# Designing a minibinder for a Microvirga HNH nuclease domain protein

Positive charge and greasy surface sat side by side at this site on an HNH nuclease domain-containing protein from Microvirga. One helix mixed lysine and arginine with alanine, isoleucine and phenylalanine, while a nearby strand and loops offered backbone groups for hydrogen bonding. A binder had to cover the nonpolar patches without stranding the polar groups beside them.

The target sequence, possibly one domain of the full protein: MKAAQRIKLFETIFARDGGRCVYCGVEAHRLGKGLGRSPALATLDHVVPRSQGGPLNPANLVLACQACNNQRGIMDAEEFRALKQRMPLP

The starting 70-residue minibinder: MKKWEKAVDYLIEIQMGKASPKSKHPLTPEWVEDLIKAVLKDYKKEKDPEEREDLIEIMDFLKDTKKALQ

All structures and binding effects described here were computed, and none was measured.

In the starting model, the binder's first helix placed I12 against target A3, R6 and I7, Q15 against target F10, and D9 in a salt bridge with target R6. Its third helix paired E51 and D54 with target K2 and laid E57, I58 and F61 over the patch formed by target A4 and I7. A script chose the replacements, and each mutant was built from and compared with the current lead, the best design so far. Residues below belong to the binder unless marked as the target's.

1. A19I/P29A was predicted to strengthen binding. Neither position 19, in a loop, nor position 29, in the second helix, kept up contact with the target before or after, and P21 lost its packing against target L35. The contacts did not explain the gain. Both replacements were carried forward.

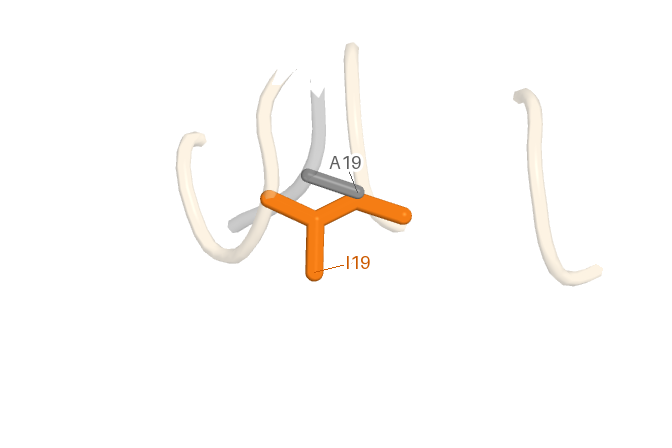
A19I, with no target residue near enough to draw; close-ups show the old side chain in gray, the new one in orange and any target residues in blue. In every panel, a dashed line is a polar contact in that particular model; the text counts only contacts that most of the models share.

2. L27M/A68L left predicted binding about the same. Loop residue 27 traded target L35 for target L31, which Q15 stopped touching. In the third helix, L68 reached target R30 and made a backbone hydrogen bond with target K33, where alanine had only grazed the surface. Gains and losses may have cancelled, and the current lead stayed.

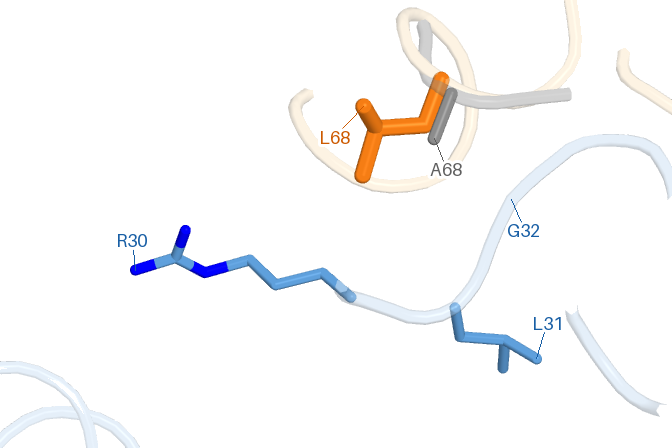
A68L beside target R30, L31 and G32.

3. With I58M/L69P, the design was less likely to bind, by the model. Both third-helix positions touched the target only lightly before and after. Elsewhere, Q15 lost its hydrogen bond to the backbone of target A42, although new polar contacts appeared. Proline may have frayed the helix end, but its effect was not isolated. Neither replacement was kept.

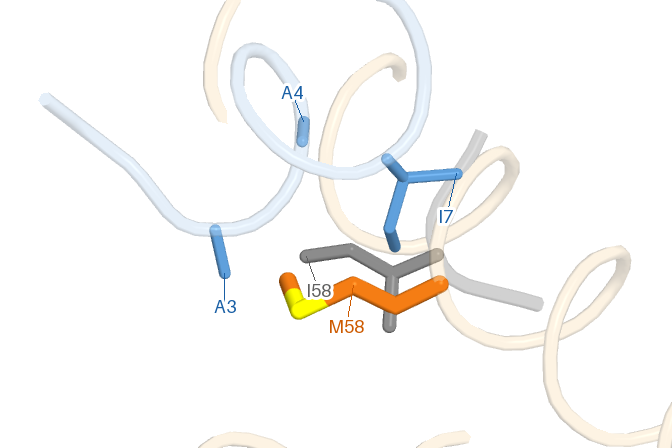
I58M near target A3, A4 and I7.

4. Q15F/M16F weakened predicted binding and was dropped. In the first helix, F15 still lay against target F10 and L31, but its ring could not supply glutamine's hydrogen bond to target A42. F16 retained target R6 and L44 while losing target L56. The extra aromatic bulk apparently bought no better fit.

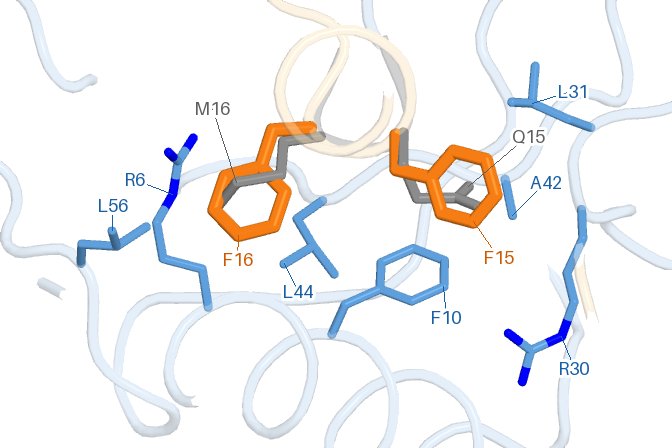
Q15F/M16F among target residues including R6, F10, L31, A42, L44 and L56.

5. A7P/M16E made binding more likely, by the model, and became the current lead. Position 16 exchanged methionine's packing against target R6, L44 and L56 for a salt bridge with that arginine. Q15 gave up its bond to target A42 and formed a backbone-to-backbone hydrogen bond with target L44. First-helix position 7 had no lasting target contact either way, so the new charge pair was a plausible but unproven cause.

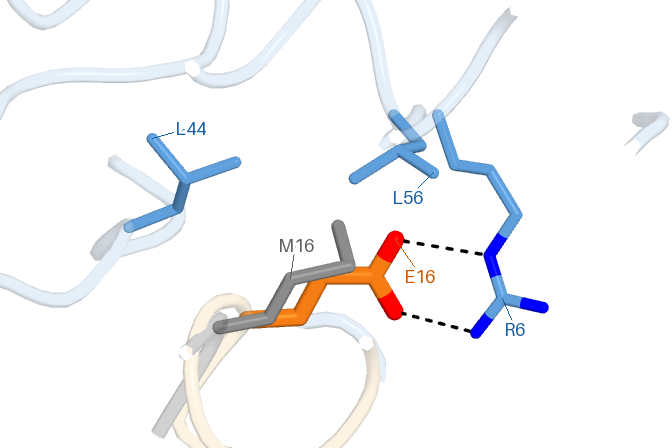
M16E with target R6, L44 and L56.

6. L11P/A68L was predicted to weaken binding greatly and was discarded. L11 had rested against target L31, but the mutant could not be placed reliably on the target. Since A68L had been tolerated in mutant 2, suspicion fell on L11P, which removed a hydrophobic side chain and a backbone hydrogen-bond donor from the first helix.

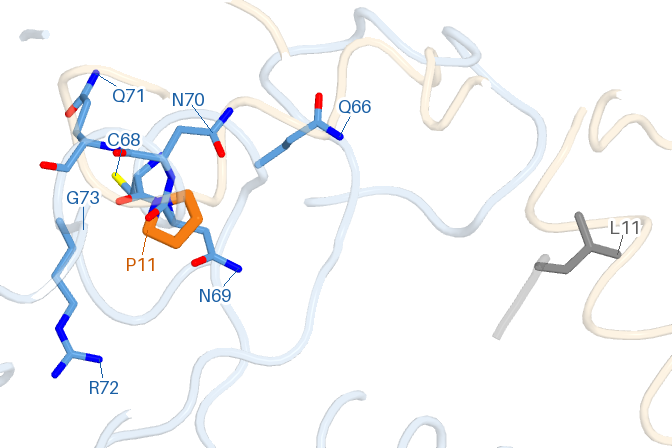
L11P, overlaid on the earlier design's pose, with target residues including Q66, N69 and R72.

7. K18E alone made the design far less likely to bind, by the model. The loop lysine had leaned on target R50, close to the like charge of target R6, and glutamate formed a salt bridge with target R50. However, D9 lost its bridge to target R6, L11 left target L31, and the backbone bond to target L44 passed from Q15 to E16. An attractive local pairing seemed to have unsettled the wider interface, and lysine stayed.

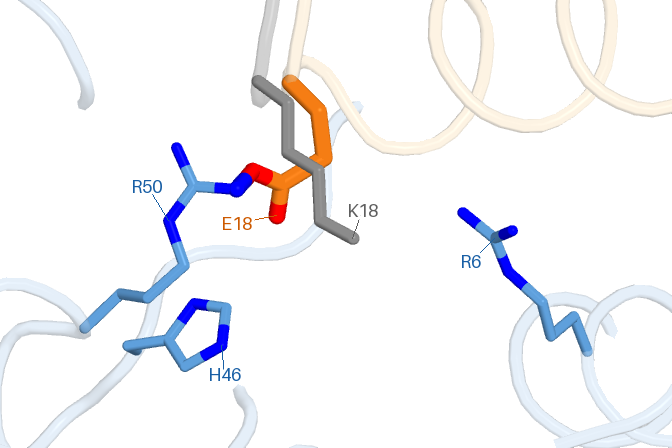
K18E with target R6, H46 and R50.

8. Q15F, now on its own, was predicted to weaken binding. The ring packed against target R6 and I7 as well as target F10, and the backbone bond to target L44 survived. D64, however, came close to the like charge of target E11. That repulsion or the loss of a polar side chain may have outweighed the added packing. Glutamine was retained.

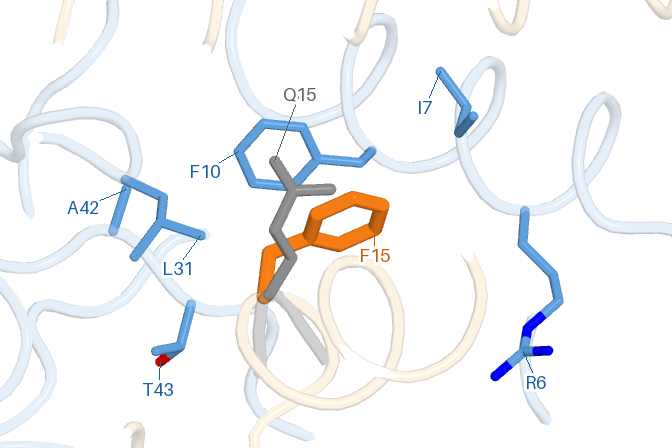
Q15F among target R6, I7, F10, L31, A42 and T43.

9. For E57F, the model made binding less likely. The third-helix glutamate had lain across target A4, I7 and K8, whereas phenylalanine touched only the lysine. A flexible acidic side chain probably suited this partly basic surface better than a rigid ring, and the current lead was unchanged.

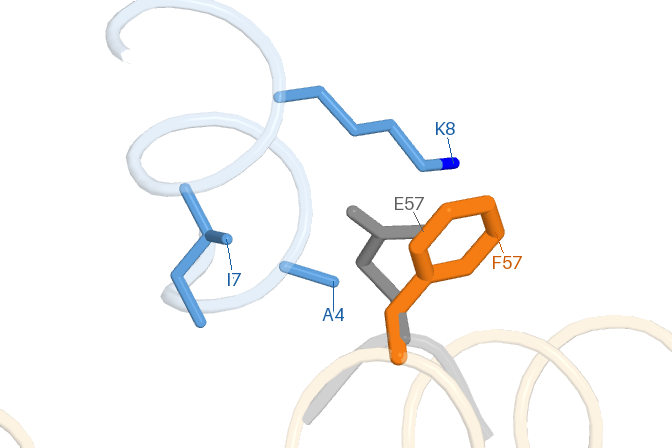
E57F beside target A4, I7 and K8.

10. I12F/E16H sharply weakened predicted binding and was set aside. Position 12 lost target A3 and gained target F10, while H16 met that same phenylalanine in place of the salt bridge to target R6. The binder shifted, and despite new salt bridges elsewhere, Q15 lost its hold on target F10 and L44. Both crowding and lost charge could have contributed.

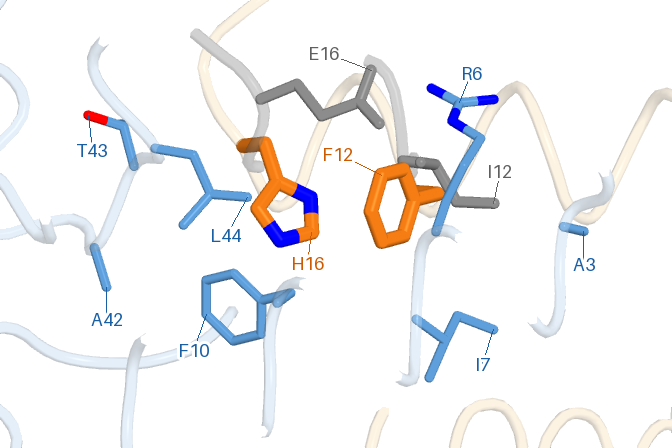
I12F/E16H with target residues including A3, R6, I7, F10 and L44.

11. The K18Y/L69H mutant was far less likely to bind, by the model, and was not kept. It replaced the lysine lying against target R50 and the leucine covering target G32. No dependable bound arrangement emerged, so contacts could not show which replacement mattered.

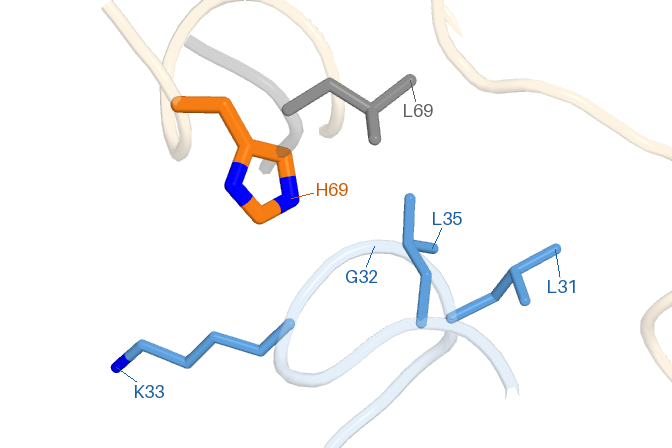
L69H, overlaid on the earlier design's pose, with target L31, G32, K33 and L35.

12. E13K/E51Q was predicted to weaken binding. Neutral Q51 lost the salt bridge to target K2, and first-helix position 13, still only brushing target R6, now shared its positive charge. Both replacements plausibly worsened the charge match, and both were dropped.

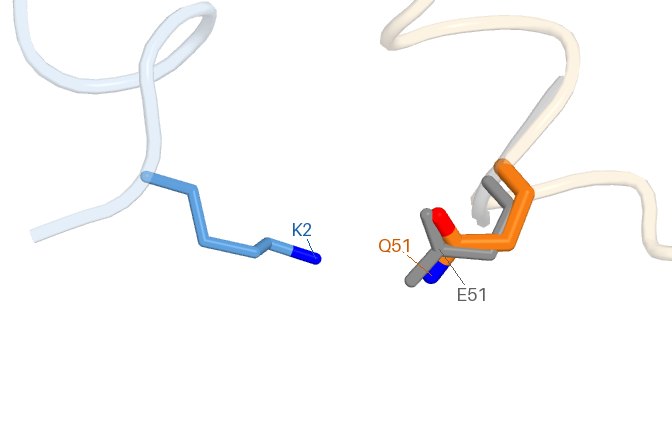
E51Q next to target K2.

13. D9Y/E16Y brought a large predicted weakening of binding. The tyrosines packed around target R6 and hydrogen-bonded to the target backbone, but both acids' salt bridges to that arginine were gone, as was Q15's bond to target L44. Aromatic packing appeared to be a poor substitute for charge pairing here, and the acids stayed.

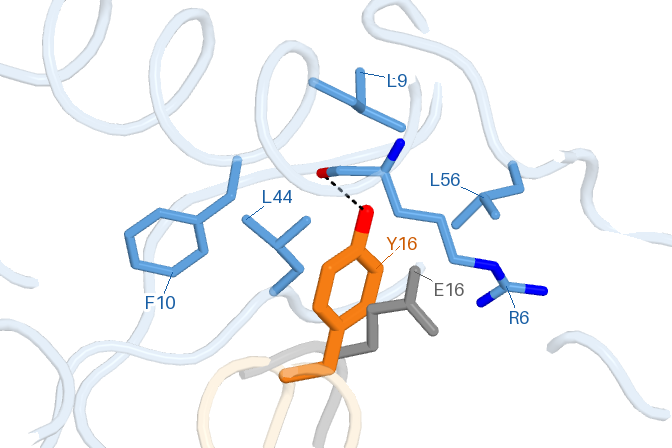
E16Y among target R6, L9, F10, L44 and L56.

14. With E16P/A68S, binding became much less likely, by the model, and the binder's position was uncertain. Proline removed an acidic partner of target R6 and may have distorted the backbone beside Q15. That seemed a likelier cause than serine at the lightly engaged position 68, though the two were not separated. Neither was carried forward.

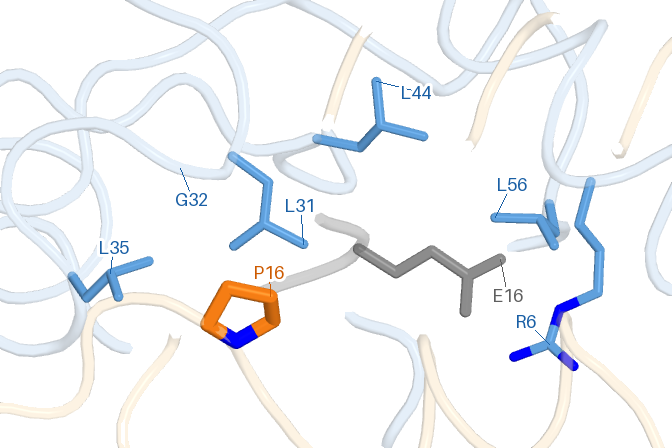
E16P, overlaid on the earlier design's pose, with target residues including R6, L44 and L56.

15. G17Y/S20L was predicted to weaken binding severely and was rejected. These small loop residues had skimmed the target, G17 near target T43, L44 and N69, and S20 near target Q66. The mutant gave no trustworthy complex to inspect, but larger side chains may have lacked room or altered the loop's turn.

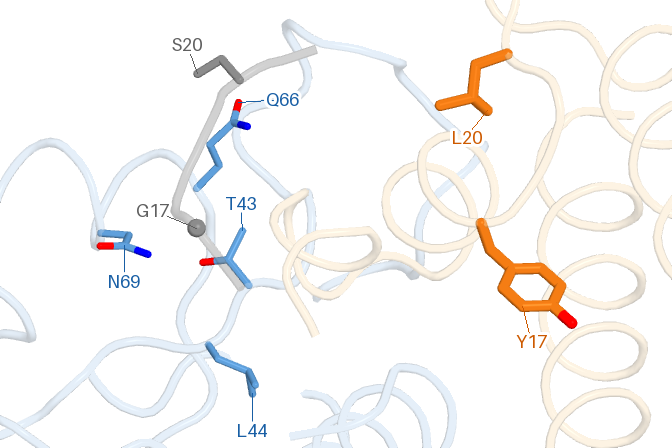
G17Y/S20L, overlaid on the earlier design's pose, with target T43, L44, Q66 and N69.

16. L35V was predicted to strengthen binding and was kept. Neither leucine nor valine at this second-helix position made sustained contact with the target. The interface offered no explanation, although a change in the binder's internal packing was possible.

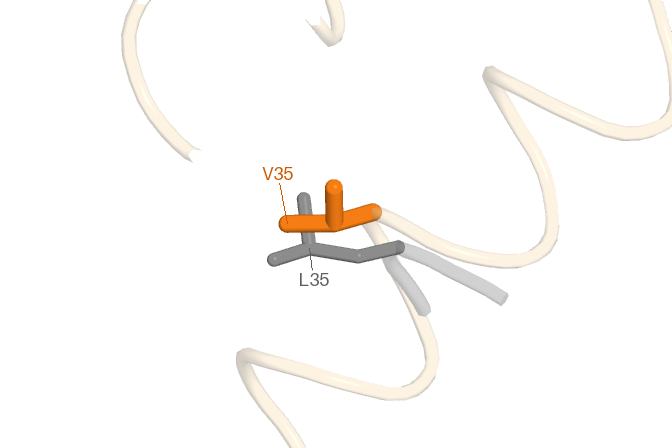
The binder's L35V replacement, with no target residue near enough to draw.

Mutant 16 was the best design overall, carrying A7P/M16E/A19I/P29A/L35V. By the model, it was far more likely to bind than the starting design, and its interface was predicted with confidence.

The final sequence: MKKWEKPVDYLIEIQEGKISPKSKHPLTAEWVEDVIKAVLKDYKKEKDPEEREDLIEIMDFLKDTKKALQ

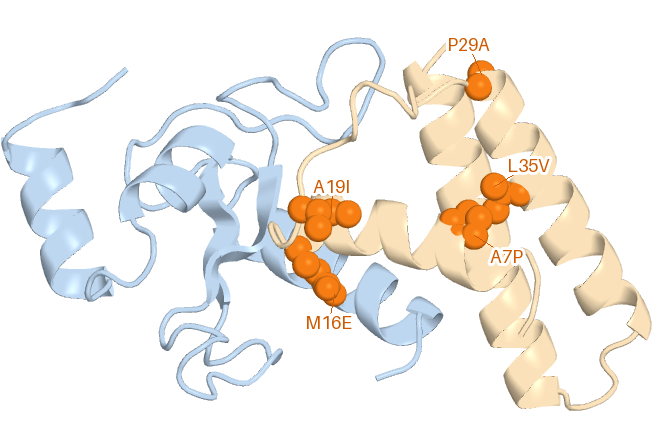
The final complex, with the target in pale blue, the binder in pale orange and the side chains that differ from the start as orange spheres.

For this target, the predictions favored acidic side chains around a modest hydrophobic patch. D9 and E16 paired with target R6, and E51 and D54 with target K2. Nonpolar I12, I58 and F61, helped by the flexible E57, covered target A3, A4 and I7. Glutamine was preferred to phenylalanine at position 15, against target F10 and the strand at target L44. Lysine was preferred to glutamate at position 18 despite the nearby target arginines, while P21, L27, A68 and L69 held the target loop running from L31 to R37.

The predictions argued against trading polar interface residues for aromatic rings, or gaining a salt bridge at the expense of established contacts. On the less direct evidence of paired replacements, they also disfavored removing the acids facing target K2 and R6, enlarging loop positions 17 and 20, and putting proline at positions 11, 16 or 69. What they favored was keeping the charge pairs and close packing intact while also varying positions away from the interface, where four of the five retained replacements lay.